Scientist: The binder covers a largely helical surface of its target, an RNA 2',3'-cyclic phosphodiesterase from a Lentimicrobiaceae bacterium, where hydrophobic side chains lie among acidic and polar ones.

The target sequence is: MKRLFIAIKVIPEQSTINVYKSLRKSLYAQNIRWVDPDNFHITLKFLGDTYVEDIPIVNNLIGNIVADKRSFDIELANTGIFGSRYKPRLIWFGCSNCQQLNALADDLFSNLDDIGFSRDRQNFIPHLTIGRISLIRDKNLLNEQIAKYKNVEFQKVKIDKLHLLESNLNKDGPNYKIINTYKLK

The starting design, a 64-residue minibinder, is: MITEKEVKRELTKIFMRAPRRFFDRYGGELSKGERAEIAQLFADSLNAPQKAVEEYYRRLEAAQ

Predicted complex (target, then binder):
Amino acid sequence: MKRLFIAIKVIPEQSTINVYKSLRKSLYAQNIRWVDPDNFHITLKFLGDTYVEDIPIVNNLIGNIVADKRSFDIELANTGIFGSRYKPRLIWFGCSNCQQLNALADDLFSNLDDIGFSRDRQNFIPHLTIGRISLIRDKNLLNEQIAKYKNVEFQKVKIDKLHLLESNLNKDGPNYKIINTYKLK
Amino acid sequence: MITEKEVKRELTKIFMRAPRRFFDRYGGELSKGERAEIAQLFADSLNAPQKAVEEYYRRLEAAQ
């Protein structure tokens, strides 16, 4: 089996990098595993442990979904946290102008559900994870820093391709391998 | 009227039954490489029915 997910790779512009570095600097004393900017991505669907024999039909299915879709733009904007008030877990950059991205994701969810990759129980909220929280020592500081960028647009992201990615965990963190790439028009 | 996309989704659902039943029964007797090769053959077999559906809808649109 392979641990698979569908995502859009994001190449951060300097404005995005500046915010990322500012947050990393301000939160340096908190126990956060920061995502390498070279690994920045927006996950559309996590497939999980996937039989190798399912990969060819998954490729066919994704290809058919994107074949008639035109490229579009979204905005990488805002900051947020996933998790609870007691256990914040993820720090992320949000997405705005994402109606077409939500529609694309919903098509993926419906088609993948048909072949046994069930929809998540939670609503899809497109985001770019920038840090994974183990421990926060100063919750007021965290909330302050997140609020600082809550109404800030960082960059445009052109959605012109998707990737099917394999996730492997090595000693230096997650390693992502491209299984296939699907181009929009 | 049933759309081209809906028909293709139903075809994929139907076609997935065969490879999954095959691998449920015989997959343990195969190497990882053999499973991948056979899985690709099953996936390729969907190409012709998908093209047939595309051609039907193309002809339907042209007749209008």

Colleague: All the structures and binding outcomes here are computed, and none is measured. Substitutions always refer to the binder.

Scientist: The first candidate pairs A39L with A43N in the second helix. Ala39 rests against the target's Glu53 and Pro56, and Ala43 against Pro56. What happens?

Colleague: The pair is expected to reduce affinity sharply, and no reliable binding arrangement emerges. Larger side chains may crowd the target's Pro56, though this candidate cannot separate their effects.

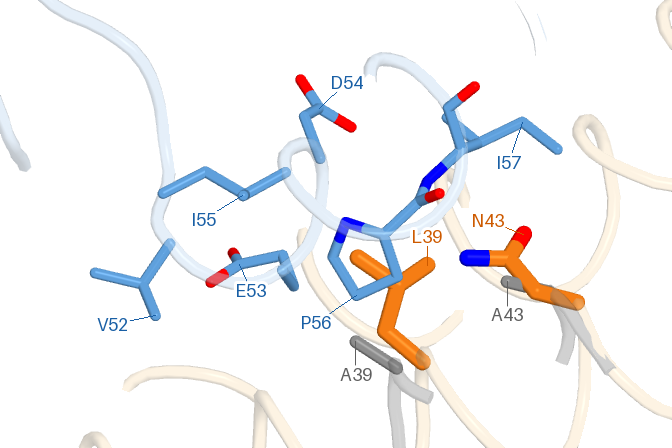
A39L and A43N overlaid on the earlier design's pose near target Glu53 and Pro56, with old side chains gray, new ones orange and target residues blue. These views use one predicted model apiece and draw its polar contacts as dashes; the text goes by what most predictions agree on, which may be fewer bonds.

Scientist: What about M16R? Met16, in the first helix, lies against the target's Ile57 and Ile115.

Colleague: A large reduction in affinity is expected, with the binder's placement uncertain. Methionine is flexible and nonpolar, whereas arginine would probably bury a charge between two isoleucines that cannot compensate for it.

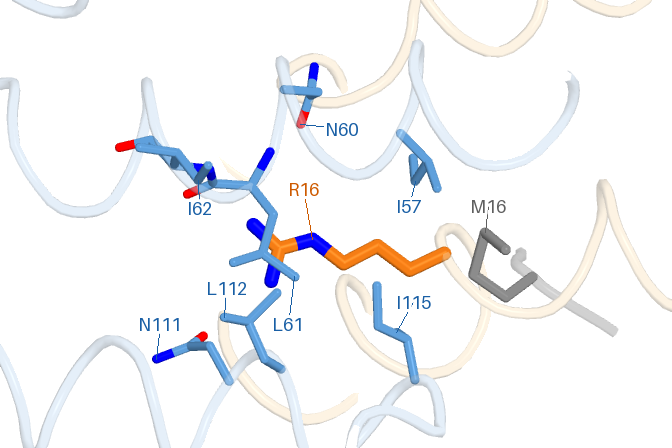
M16R overlaid on the earlier design's pose near target Ile57, Leu61 and Ile115.

Scientist: And N47S? Asn47, in the second helix, hydrogen bonds to the target's Asn60.

Colleague: Predicted affinity stays about level, so the starting design remains the current lead. The shorter serine makes no lasting contact, suggesting that this hydrogen bond contributes little.

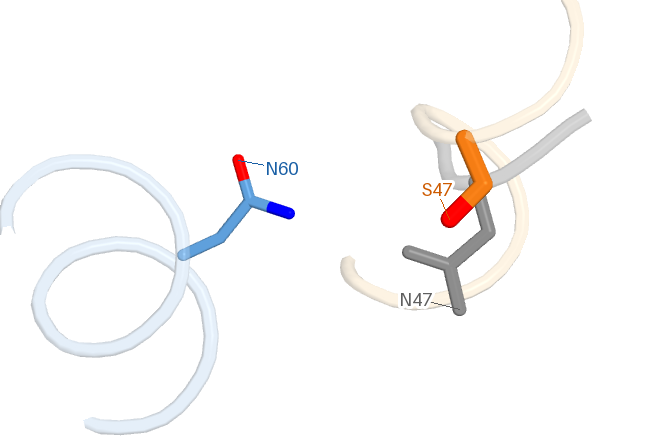
N47S beside target Asn60.

Scientist: K5L changes a first-helix lysine that has no consistent contact with the target.

Colleague: It is expected to reduce affinity, and the complex is no longer modelled with confidence. The contacts offer no explanation.

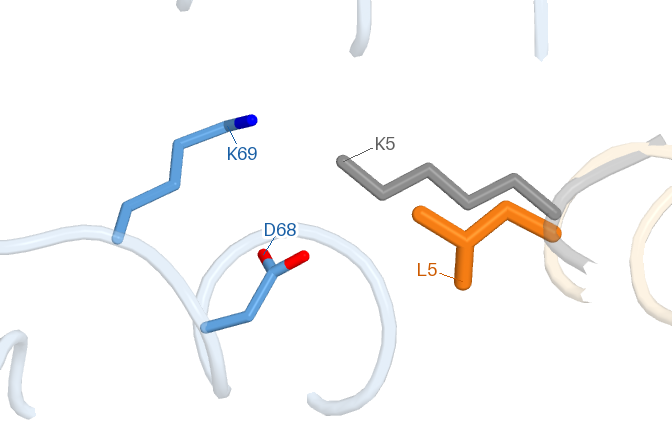
K5L overlaid on the earlier design's pose near target Asp68 and Lys69.

Scientist: How does A39N fare, replacing the alanine against the target's Glu53 and Pro56?

Colleague: Expect a steep reduction in affinity, with no dependable docking. Asparagine is larger and more polar than alanine, and probably finds too little room there.

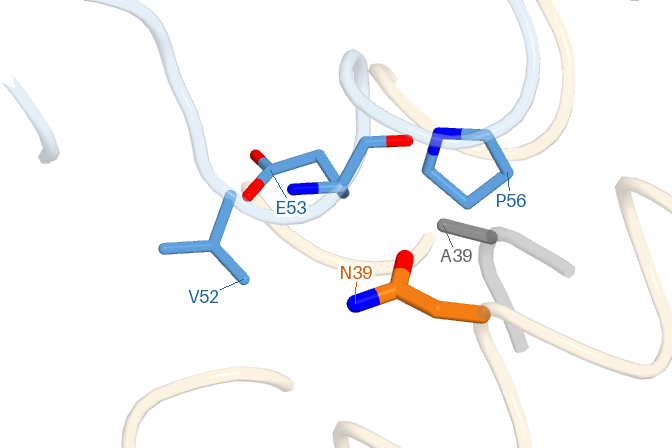
A39N near target Val52, Glu53 and Pro56.

Scientist: A36M sits a turn earlier in that helix, where alanine makes no regular contact.

Colleague: Affinity is expected to be much the same, and the substitution is not kept. Met36 reaches the target's Val52 and Pro56, and the binder's Lys32 also meets Val52. However, the binder's Gln50 loses its hydrogen bond to the target's Asn64, so gains and losses may cancel.

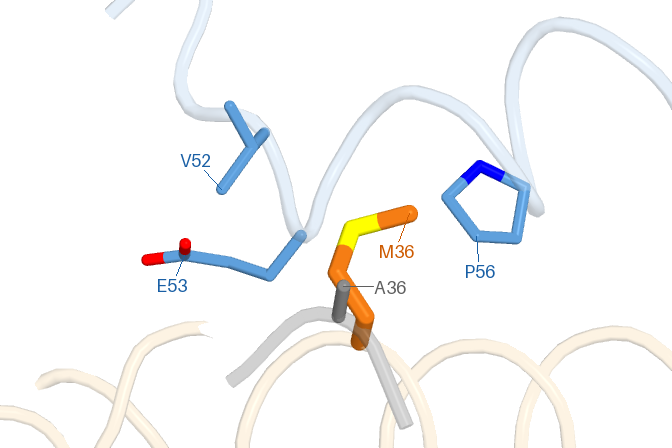
A36M near target Val52, Glu53 and Pro56.

Scientist: What if Lys5, with no stable partner on the target, becomes arginine in K5R?

Colleague: That is expected to reduce affinity and leaves the binding arrangement in doubt. Arginine keeps the positive charge, so charge alone cannot explain the preference for lysine.

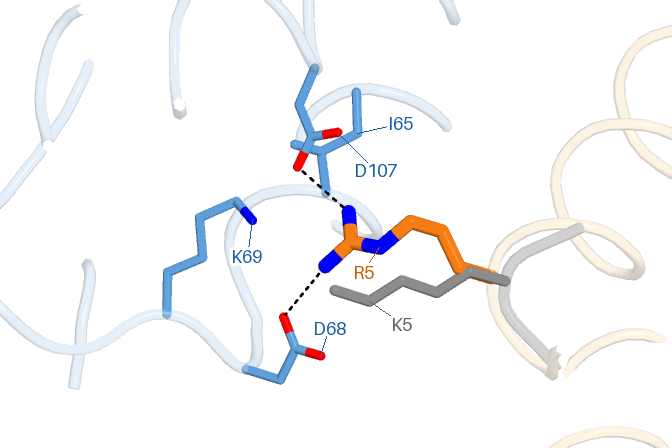
K5R near target Asp68, Lys69 and Asp107.

Scientist: And A39L by itself, at the contact with the target's Glu53 and Pro56?

Colleague: It is expected to reduce affinity greatly, again without a trustworthy placement. Nonpolar leucine and polar asparagine fare alike here, which points to size as the problem.

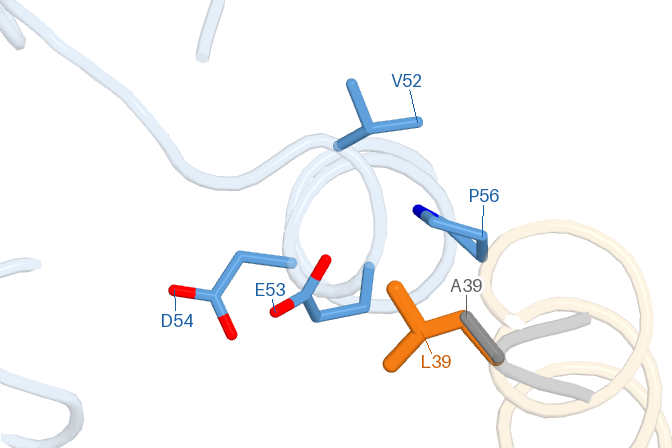
A39L overlaid on the earlier design's pose near target Glu53 and Pro56.

Scientist: E29L replaces a first-helix glutamate that makes no sustained contact with the target.

Colleague: This is expected to enhance affinity, and the candidate becomes the current lead. Leu29 makes no sustained contact either, so the interface does not show why. Removing a negative charge might help near an acidic surface, or leucine might steady the binder's fold.

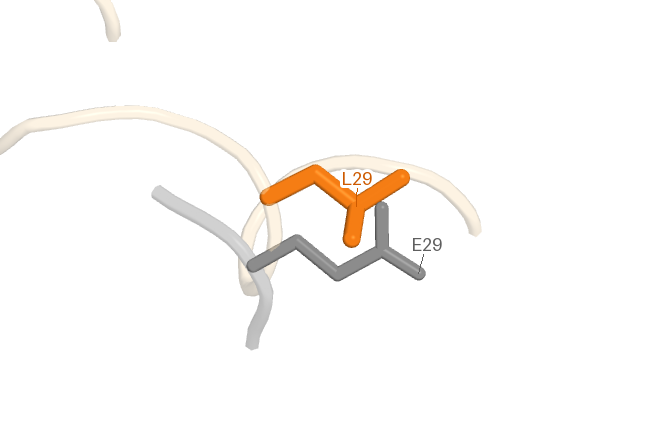
E29L, with no target residue close enough to draw.

Scientist: Now R20E with Q40E. Arg20, in the first helix, forms a salt bridge with the target's Asp54 and a hydrogen bond to the backbone of Ile115. Gln40, in the second, only grazes the target's Pro56.

Colleague: Together they are expected to reduce affinity severely, and no convincing complex forms. Glutamate at position 20 would probably repel the target's Asp54 and cannot donate that hydrogen bond, but Q40E may also contribute.

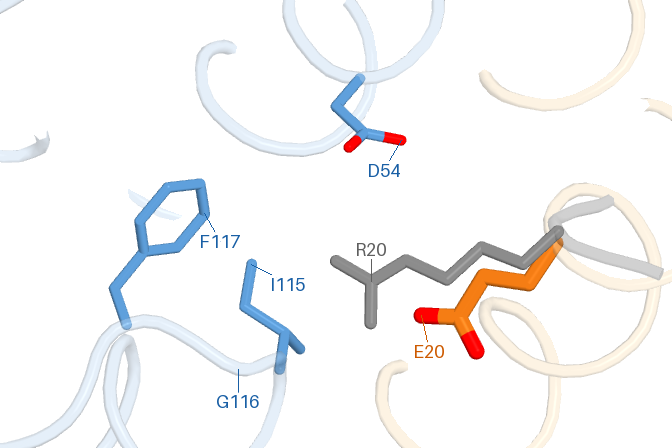
R20E near target Asp54, Ile115 and Phe117.

Scientist: What does P19M do? Pro19 sits in the first helix without a persistent target contact.

Colleague: It is expected to enhance affinity greatly, so it joins E29L in the current lead. Met19 settles against the target's Glu53 and Ile57. The binder's Met16 gains contact with Asp54, and its Leu46 with Ile57, although a salt bridge that the previous lead makes from its Lys5 to the target's Asp107 disappears. Methionine probably extends the nonpolar core of the interface. Replacing proline also restores a backbone hydrogen bond donor, which may make the helix more regular.

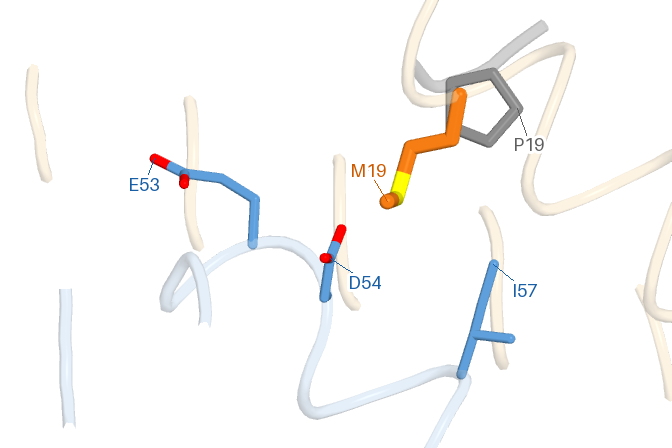
P19M near target Glu53, Asp54 and Ile57.

Scientist: Consider R9Y with A39K. Arg9, in the first helix, lies along the target's Ser110 and Asn111 and forms a salt bridge with Asp114. Ala39 still meets the target's Glu53 and Pro56.

Colleague: A major reduction in affinity is expected, with no clear way of docking. Tyrosine cannot form the salt bridge, and lysine is probably too large for position 39, even with the target's Glu53 nearby. Either could be responsible.

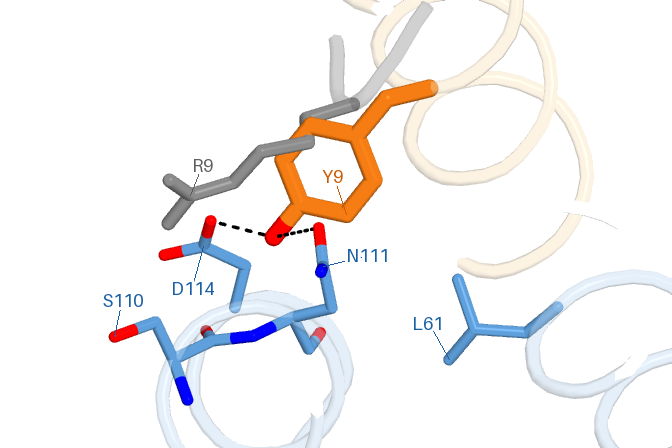
R9Y near target Ser110, Asn111 and Asp114.

Scientist: How about F23Y with N47S? Phe23, in the first helix, leans on the target's Glu53, and Asn47 bonds to the target's Asn60.

Colleague: The combination is expected to reduce affinity. Tyr23 keeps the Glu53 contact, Ser47 only brushes Asn60, and the binder's Leu46 loses contact with the target's Ile57. N47S alone makes little difference in the starting design, which casts suspicion on the tyrosine's hydroxyl, but the binder has changed since then.

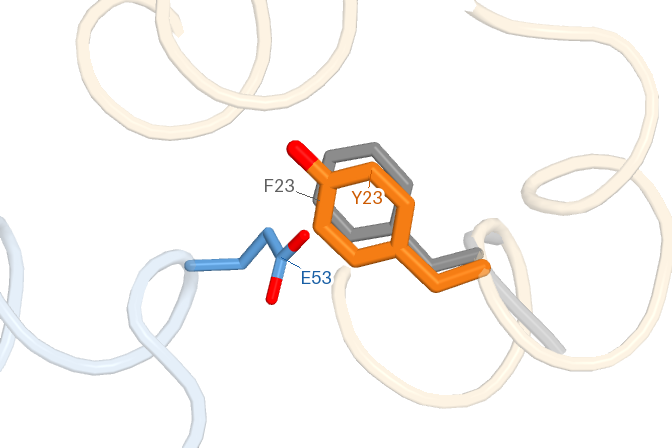
F23Y beside target Glu53.

Scientist: R17E and P49A change one residue in each helix, neither in regular contact with the target.

Colleague: The pair is expected to enhance affinity, and both enter the current lead. The new residues make no regular contact either, so any benefit is probably indirect. Alanine suits a helix better than proline, but the two effects are not separated here.

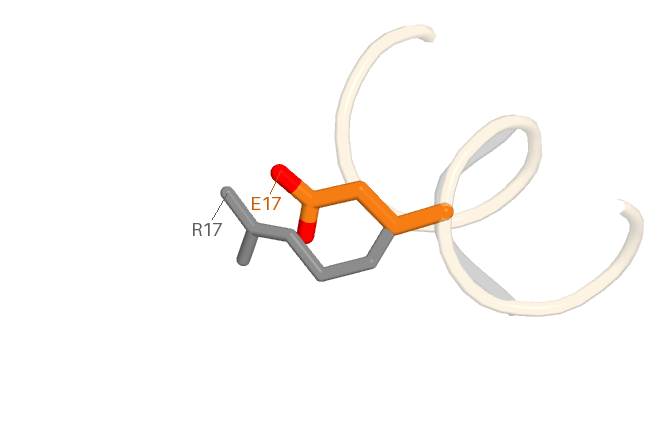
R17E, with no target residue close enough to draw.

Scientist: Then F15Y with E17R, both in the first helix? Phe15 just skims the target's Ile57, and Glu17 has no steady partner on the target.

Colleague: Little change in affinity is expected, so the current lead stands. Tyr15 still skims Ile57 and Arg17 finds no partner, while the binder's Lys13 gains contact with the target's Asp114. That restoring arginine costs so little hints that P49A matters more in the preceding pair, though F15Y could mask a loss.

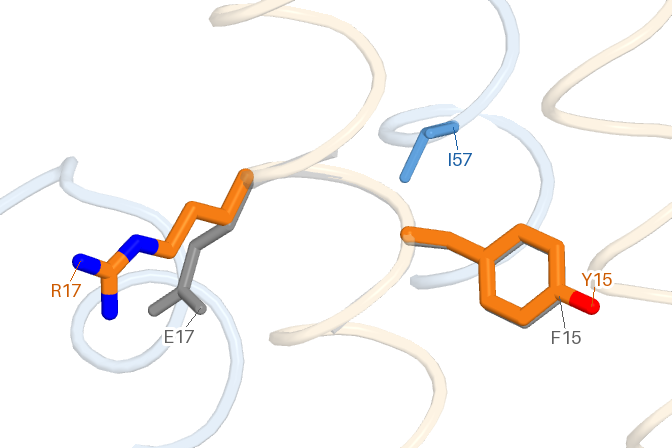
F15Y and E17R, with target Ile57.

Scientist: What about R20N with A39L? Arg20 engages the target's Asp54 and Ile115 backbone, and Ala39 its Glu53 and Pro56.

Colleague: This is expected to reduce affinity heavily, leaving the binder without a credible placement. Asparagine is short and uncharged, so it cannot replace the salt bridge. But A39L alone already causes a large predicted loss, so we learn little about position 20.

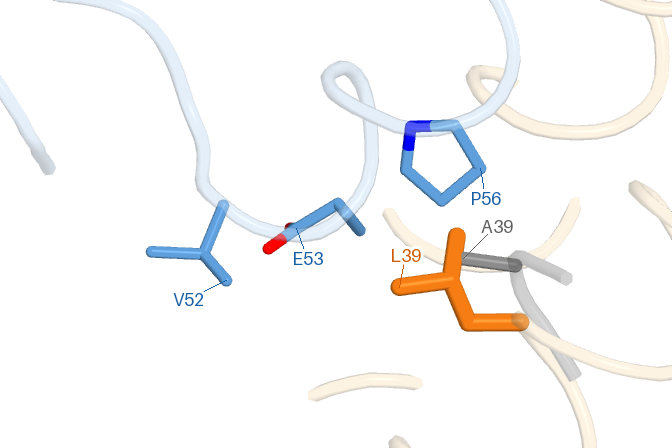
A39L near target Val52, Glu53 and Pro56.

Scientist: And F42Y? Phe42, in the second helix, makes only glancing contact with the target's Ile57.

Colleague: Affinity is expected to hold roughly steady, and the substitution is not carried forward. Tyr42 touches Ile57 just as lightly, so the hydroxyl seems to be tolerated without adding anything.

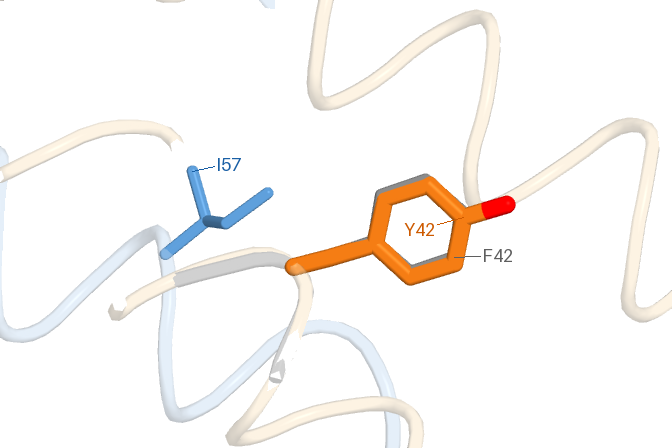
F42Y beside target Ile57.

Scientist: Which design comes out best overall?

Colleague: The one carrying E29L, P19M, R17E and P49A. It is expected to enhance affinity greatly over the start, and its interface is modelled with confidence.

Its sequence is: MITEKEVKRELTKIFMEAMRRFFDRYGGLLSKGERAEIAQLFADSLNAAQKAVEEYYRRLEAAQ

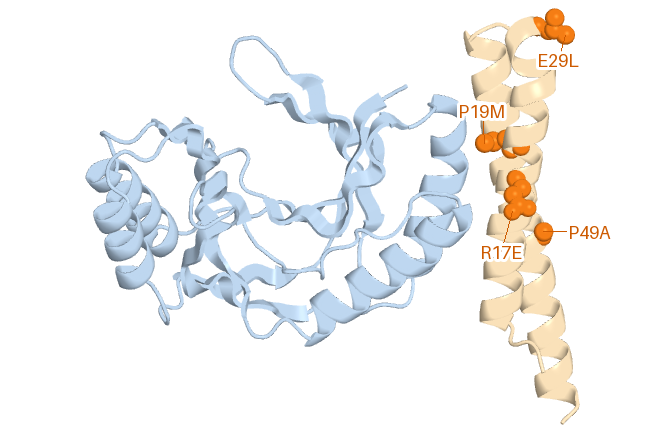
The final complex, with the target pale blue, the binder pale orange and side chains that differ from the start as orange spheres.

Scientist: So what does this target want from a binder?

Colleague: The predictions favor nonpolar cover for the target's Pro56, Ile57 and Ile115, supplied by the binder's Met16, Ala39, Ala43 and Leu46. Position 16 suits a flexible, uncharged side chain, and position 39 a very small one. Methionine at position 19 gives the largest predicted gain, and in the final design it joins Phe23 against the target's Glu53.

Around that core, the favored design answers acidic residues with arginines: the binder's Arg9, Arg20 and Arg35 pair with the target's Asp114, Asp54 and Glu53, respectively, though none is tested alone. The binder's Gln50 adds a hydrogen bond to the target's Asn64. Away from the contacts, the predictions favor Lys5, Leu29, and Glu17 together with Ala49. They argue against bulk at position 39, arginine at position 16, proline at position 19 and, less certainly, giving up the arginines at positions 9 and 20.